Designing a minibinder against quinol monooxygenase YgiN

The target is quinol monooxygenase YgiN from Flavobacterium.

Target sequence: MNKTINLRVKRDVDRDIELKILKLKGSLITKGYTEIIHIADENEDFYLNSFSTSPDHKKEAEDFILDYISNNNLADTITLVSTKN

Starting binder sequence: SRRERDRRFRKLFRKKLLEIKKEYPGIPLEEEDIQDLIEAFASGKKLEIIRRVLKRLRERHKRVYPGEPLDEDEFFEFMGTIVDAFNRVMRLL

Predicted starting complex, target first:
């Protein structure tokens, strides 16, 4: 049964930050955690990005995302959102 | 109608993929890849089709640019840009 991972992503960031966000998304697909990442509006300041992954990959994918956020100083831009799944 | 929406999606997404091809000239995206990506995303996408395209792009890069390592950061950005383009097209429908 697939698990959902949700990311809150700040809107209207500068180009350097946008490229880091794009690289994260591309990395998730390339590593095989998902094949697509859906984007929805959450509010005027944030998008909600979501994807499904296998239960076996959920922890690994979340750890990768948290490490990526930390290593790229994106704590104000990307938040891993807790969800019941 | 669904048929009209599907035709419009394929047209718009193809246009985005051609723009992305120009944006990433170091990644040898060819017509075969564009058609596979369109089909993968139009039909509810299959992980196997996307993986096949990614593998093919890596192998083609080795042939087209012998001795030049693939820029992995650029490759990841390229893939992220494709996914965002899909979402932008879906918003226009």
């Amino acid at each position: 049964m697939n698990k959902t991972i949700n990311l809150r992503v700040k809107r209207d960031v500068d180009r350097d930050i946008e490229l880091k966000i794009l690289k994260l998304k591309g990395s998730l697909i390339t590593k095989g955690y998902t094949e697509i990442i859906h984007i929805a509006d959450e509010n005027e300041d944030f998008y909600l990005n979501s994807f499904s992954t296998s239960p076996d990959h959920k922890k690994e994918a979340e750890d990768f995302i948290l490490d990526y956020i930390s290593n790229n100083n994106l704590a104000d831009t990307i938040t891993l959102v807790s969800t019941k799944n | 109608s669904r048929r009209e929406r599907d035709r419009r999606f394929r047209k718009l997404f193809r246009k985005k993929l051609l723009e992305i091809k120009k944006e990433y000239p170091g990644i040898p995206l060819e017509e075969e890849d564009i058609q596979d990506l369109i089909e993968a995303f139009a039909s509810g996408k299959k992980l196997e089709i996307i993986r096949r395209v990614l593998k093919r792009l890596r192998e083609r890069h080795k042939r087209v640019y012998p001795g030049e390592p693939l820029d992995e950061d650029e490759f990841f950005e390229f893939m992220g840009t494709i996914v965002d383009a899909f979402n932008r097209v879906m918003r226009l429908l």

Nothing here is measured in a lab: all structures and outcomes are computed predictions.

(1) Problem: Binder Lys45, in a loop, rests against target Glu35 and Ile36. How does lysine 45 to leucine look for binding? Solution: Poor; predicted binding deteriorates, so the starting design stays. Leucine touches the same residues but may miss the positive charge beside the acidic Glu35.

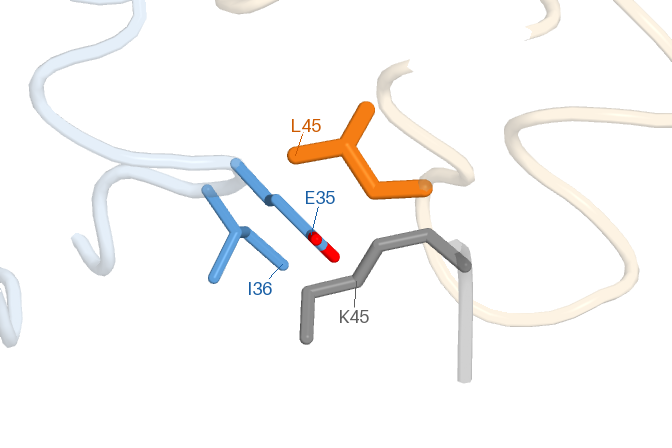
Lysine 45 to leucine near target Glu35 and Ile36, with the old side chain gray, the new orange and target residues blue. These views use one predicted model apiece and draw its polar contacts as dashes; the description keeps to bonds found in a majority of the models.

(2) Problem: Binder Leu54, in helix 3, lies against target Thr30. Does leucine 54 to glutamate weaken or strengthen the association? Solution: It is predicted to weaken it and is dropped. Glutamate only grazes Thr30, suggesting that this spot prefers a nonpolar partner.

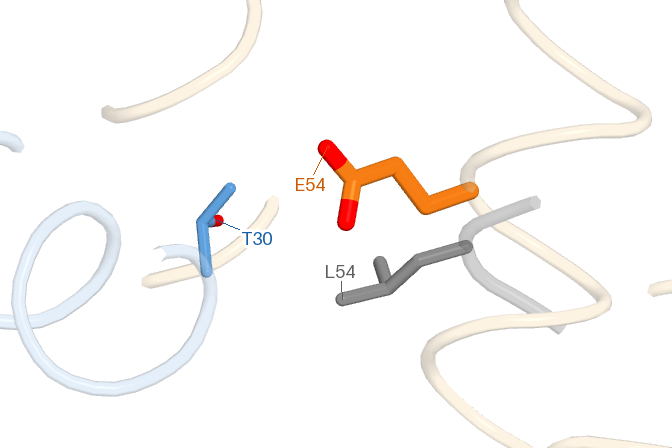
Leucine 54 to glutamate near target Thr30.

(3) Problem: Binder Gly80, in helix 4, skims target Leu22, Lys25 and Gly26. Is glycine 80 to tyrosine positive, negative or null for affinity? Solution: Strongly negative, as modelled; glycine stays. The variant cannot be placed reliably on the target. Probably the ring has no room between the facing helices.

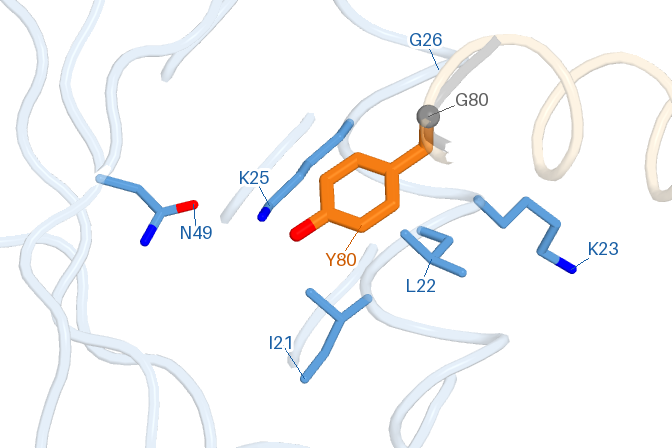
Glycine 80 to tyrosine, overlaid on the earlier pose, near target Leu22, Lys25 and Gly26.

(4) Problem: Binder loop residue Lys46 brushes target Glu35, and binder Leu54 meets target Thr30. How does lysine 46 to glycine with leucine 54 to isoleucine rank against the best design so far? Solution: Above it in predicted binding; both carry forward. The contacts are unchanged, so they neither explain the gain nor single out a substitution.

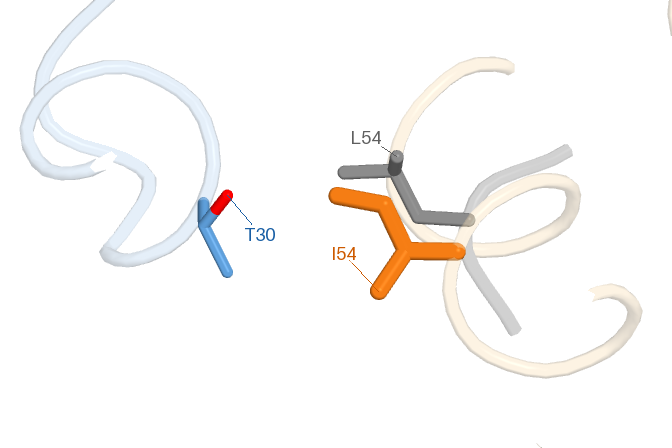
Leucine 54 to isoleucine near target Thr30.

(5) Problem: Binder Arg51, in helix 3, scarcely reaches target Gly32. How does arginine 51 to glutamine look? Solution: Very promising: predicted binding improves greatly, and glutamine is kept. It hydrogen-bonds to the backbone of target Ile29, which the shorter, neutral side chain seems better placed to meet.

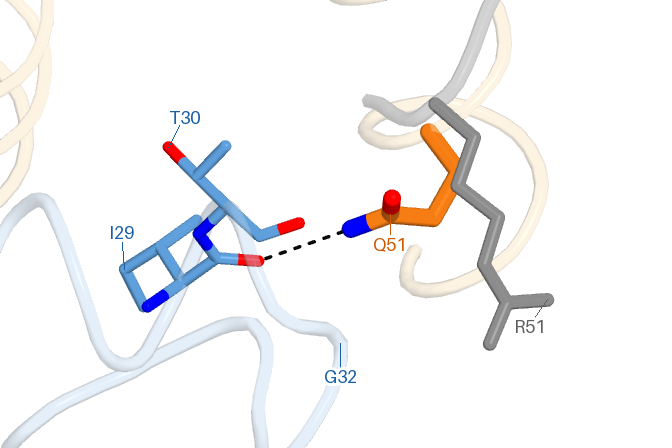
Arginine 51 to glutamine near target Ile29, Thr30 and Gly32.

(6) Problem: In binder helix 4, Glu77 touches target Leu19 and Lys23, while Asn87 hydrogen-bonds to the target backbone at Ile37 and Ile39. Does glutamate 77 to glutamine with asparagine 87 to histidine weaken or strengthen the association? Solution: It sharply weakens the modelled association; both are dropped. Gln77 keeps its contacts, but His87 loses the Ile39 bond and binder Phe41 leaves target Ile36. Histidine is the likelier cause, though it is not tested alone.

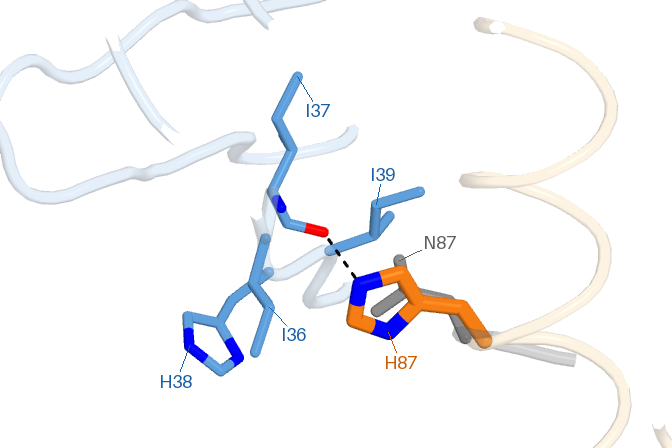
Asparagine 87 to histidine near target Ile37, His38 and Ile39.

(7) Problem: Binder Asp73, in helix 4, forms a salt bridge with target Lys23, and binder Asn87 holds the target backbone. How does aspartate 73 to glutamine with asparagine 87 to phenylalanine rate for affinity? Solution: Negative, by prediction; neither is kept. The bridge and backbone bonds vanish, apparently outweighing a new bridge from binder Arg88 to target Glu18.

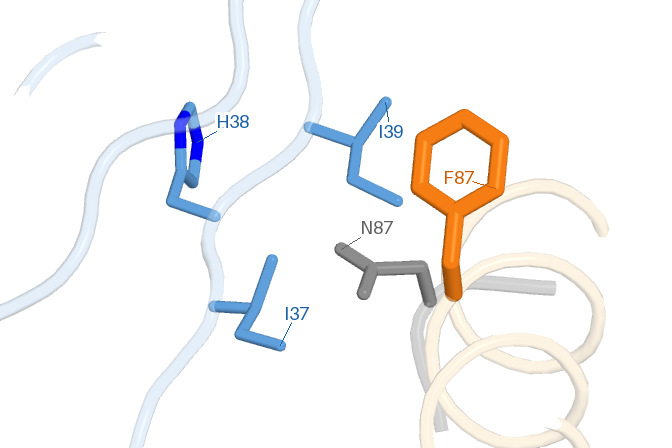
Asparagine 87 to phenylalanine near target Ile37, His38 and Ile39.

(8) Problem: Binder Ile54 touches target Thr30, and binder Thr81, in helix 4, grazes target Leu22. Where does isoleucine 54 to valine with threonine 81 to serine rank? Solution: Level in predicted binding with the best design so far, which stays. Valine still reaches Thr30, so a smaller nonpolar group seems sufficient.

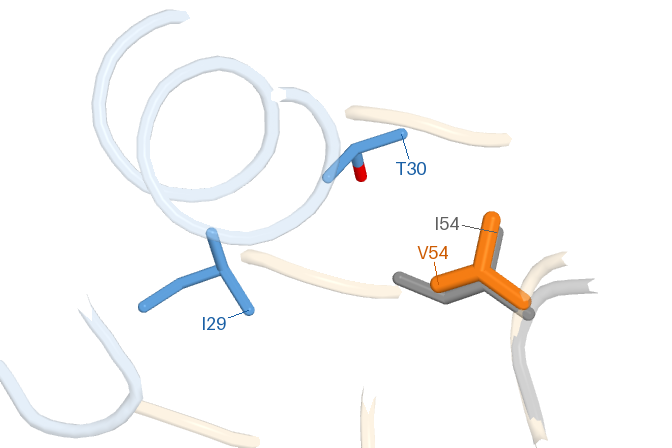
Isoleucine 54 to valine near target Ile29 and Thr30.

(9) Problem: Binder Leu47, in helix 3, meets target Gly32, Thr34 and Glu35. Binder Phe76, in helix 4, covers target Lys23, Gly26, Ser27 and Thr30. How does leucine 47 to valine with phenylalanine 76 to lysine look? Solution: Poor; computed binding deteriorates, and both are dropped. Val47 retains only Glu35, and Lys76 loses Thr30 while bringing a like charge near Lys23. Either could be responsible.

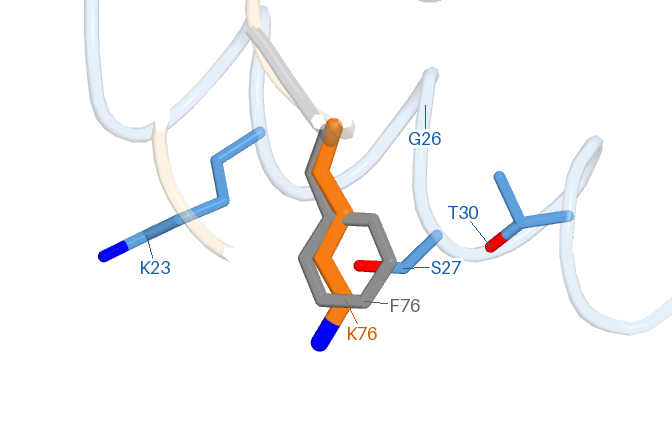
Phenylalanine 76 to lysine near target Lys23, Gly26, Ser27 and Thr30.

(10) Problem: The binder's own Gly26, in a loop, has no lasting target contact, and its Phe86, in helix 4, touches target Ile36. Does glycine 26 to lysine with phenylalanine 86 to tyrosine weaken or strengthen the association? Solution: It strengthens the predicted association; both carry forward. Lys26 stays off the interface, while Tyr86 adds contact with target His38, a plausible but unisolated source of the gain.

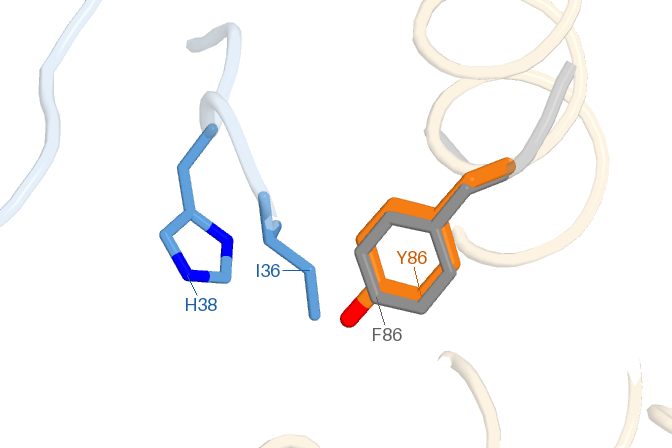
Phenylalanine 86 to tyrosine near target Ile36 and His38.

(11) Problem: Binder Phe41, in helix 2, leans on target Ile36. Is phenylalanine 41 to tyrosine positive, negative or null for affinity? Solution: About null, as computed; phenylalanine stays. Tyrosine adds a hydrogen bond to the backbone of target Glu35, perhaps only repaying the cost of removing water from its hydroxyl.

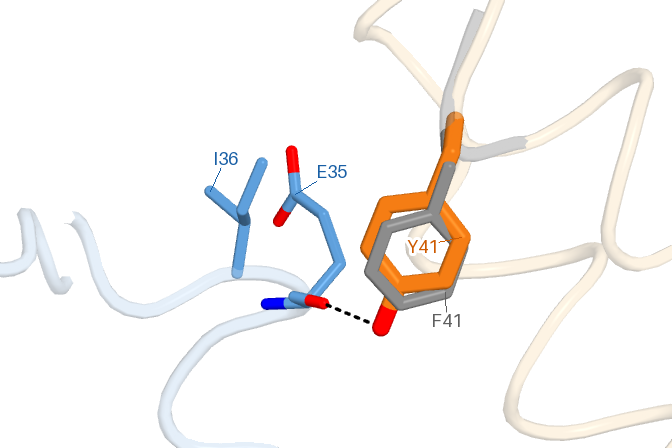
Phenylalanine 41 to tyrosine near target Glu35 and Ile36.

(12) Problem: Binder Ile54 meets target Thr30, and binder Asn87 bonds to target Ile37 and Ile39. Where does isoleucine 54 to threonine with asparagine 87 to alanine rank? Solution: Below the best design so far in predicted binding; both are dropped. Thr54 loses steady contact and alanine cannot make the backbone bonds, so both may contribute.

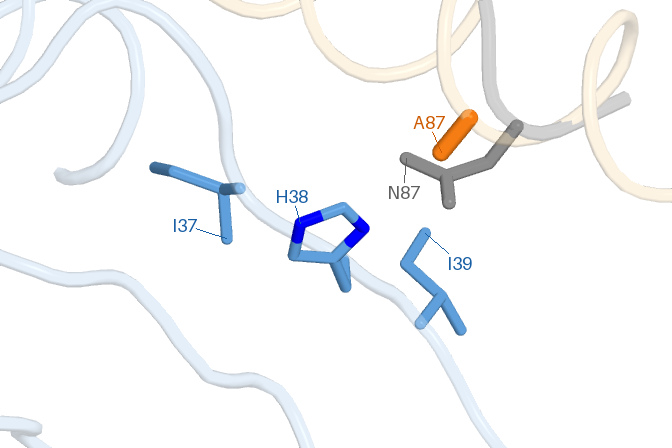
Asparagine 87 to alanine near target Ile37, His38 and Ile39.

(13) Problem: Binder Ile50, in helix 3, sits against target Glu35. How does isoleucine 50 to tyrosine look? Solution: Very poor; predicted binding falls steeply, and isoleucine stays. Tyrosine also reaches target Ile29, but binder Leu47 loses target Gly32 and Thr34, suggesting that the ring crowds this target loop.

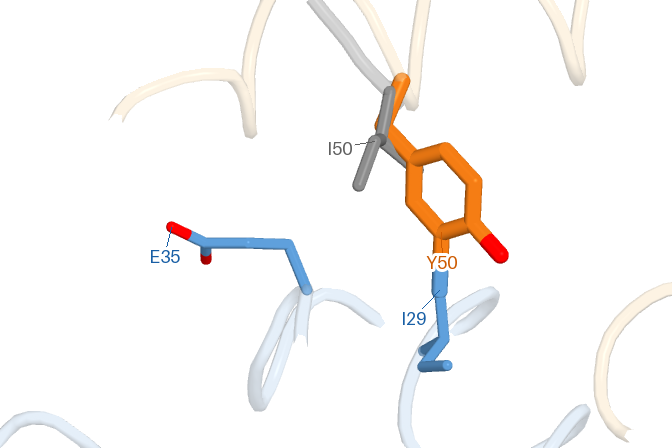
Isoleucine 50 to tyrosine near target Ile29 and Glu35.

(14) Problem: Binder Ile54 and Phe76 share target Thr30, and the ring also covers target Lys23, Gly26 and Ser27. Does isoleucine 54 to valine with phenylalanine 76 to asparagine weaken or strengthen the association? Solution: Neither, by prediction, and the pair is set aside. Valine keeps its contact, while Asn76 hydrogen-bonds to Ser27 and Thr30, possibly compensating for the missing ring.

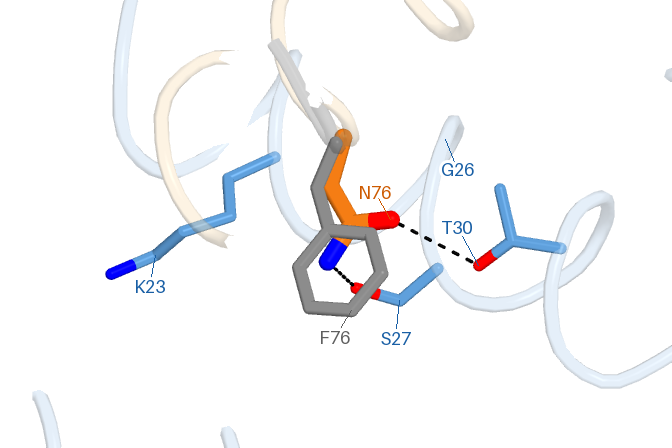
Phenylalanine 76 to asparagine near target Lys23, Gly26, Ser27 and Thr30.

(15) Problem: Binder Val83, in helix 4, contacts target Ile29 and Ile37. How does valine 83 to asparagine rate for affinity? Solution: Positive, as modelled, and it carries forward. Asparagine keeps both contacts and hydrogen-bonds to the Ile37 backbone, likely satisfying a polar group that valine cannot.

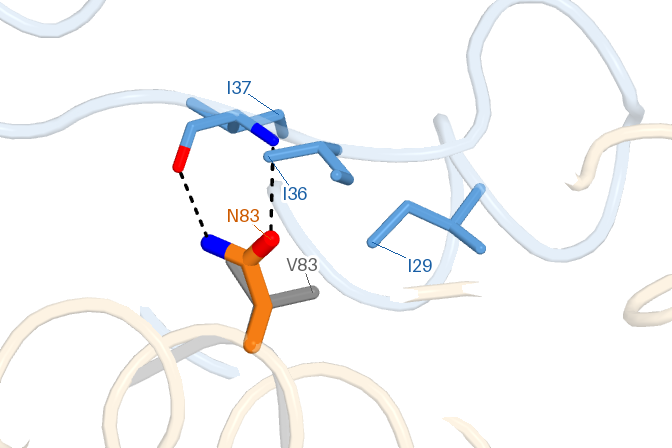
Valine 83 to asparagine near target Ile29, Ile36 and Ile37.

(16) Problem: Binder Gly46 brushes target Glu35, and binder Asp73 pairs with target Lys23. Where does glycine 46 to asparagine with aspartate 73 to serine rank? Solution: Level in computed binding with the best design so far, which stays. Asn46 remains peripheral, and Ser73 hydrogen-bonds to Lys23, apparently an adequate replacement for the salt bridge.

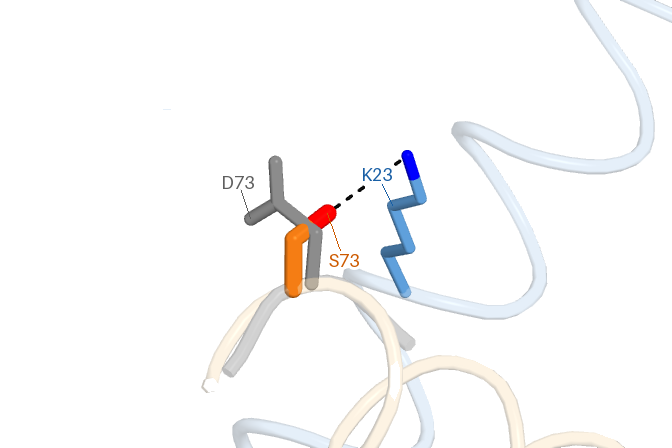
Aspartate 73 to serine near target Lys23.

(17) Problem: Binder Phe76 lies along the target helix from Lys23 to Thr30. Binder Arg91, in helix 4, skims target Ile39, Ala40, Asp41 and Tyr47. How does phenylalanine 76 to tryptophan with arginine 91 to aspartate look? Solution: Unremarkable, with predicted binding about unchanged; neither is kept. Trp76 gains target Lys31 and Phe64 but loses target Gly26, and Asp91 leaves the interface. The effects may be small or may cancel.

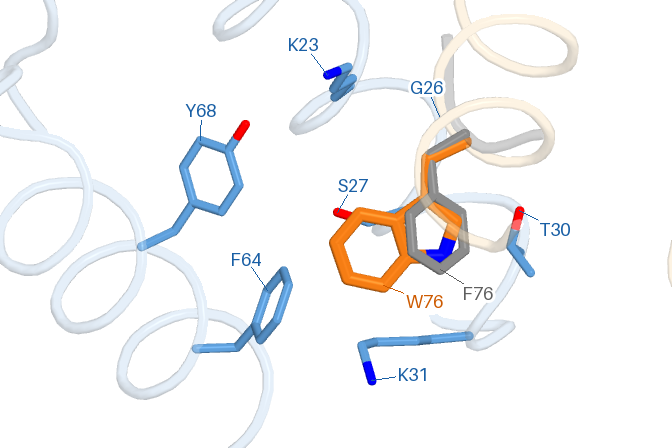
Phenylalanine 76 to tryptophan near target Lys23, Thr30, Lys31 and Phe64.

The best design overall comes from trial 15 and ranks far above the start in predicted binding. It carries Lys26, Gly46, Gln51, Ile54, Asn83 and Tyr86.

Final binder sequence: SRRERDRRFRKLFRKKLLEIKKEYPKIPLEEEDIQDLIEAFASGKGLEIIQRVIKRLRERHKRVYPGEPLDEDEFFEFMGTINDAYNRVMRLL

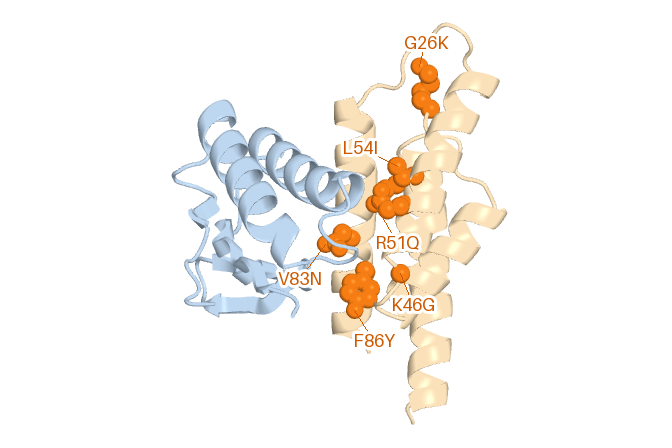
The final complex, with the target pale blue, the binder pale orange and side chains that differ from the start as orange spheres.

The predictions favor a binder that offers amide side chains to the target's backbone: Gln51 to target Ile29, Asn83 to target Ile37, and Asn87 to target Ile37 and Ile39. Around these, they favor binder Lys45, Leu47 and Ile50 at the target loop bearing Glu35, aromatic rings at binder positions 41 and 86 against target Ile36, and isoleucine or valine at 54 against target Thr30. Judging from paired substitutions, binder position 76 accepts an aromatic ring or asparagine, and 73 accepts aspartate or serine.

They disfavor bulky rings at binder positions 50 and 80, glutamate at 54 and leucine at 45. Valine 47 together with lysine 76 also fares worse, as does every variant that replaces Asn87, although each of those carries a second substitution.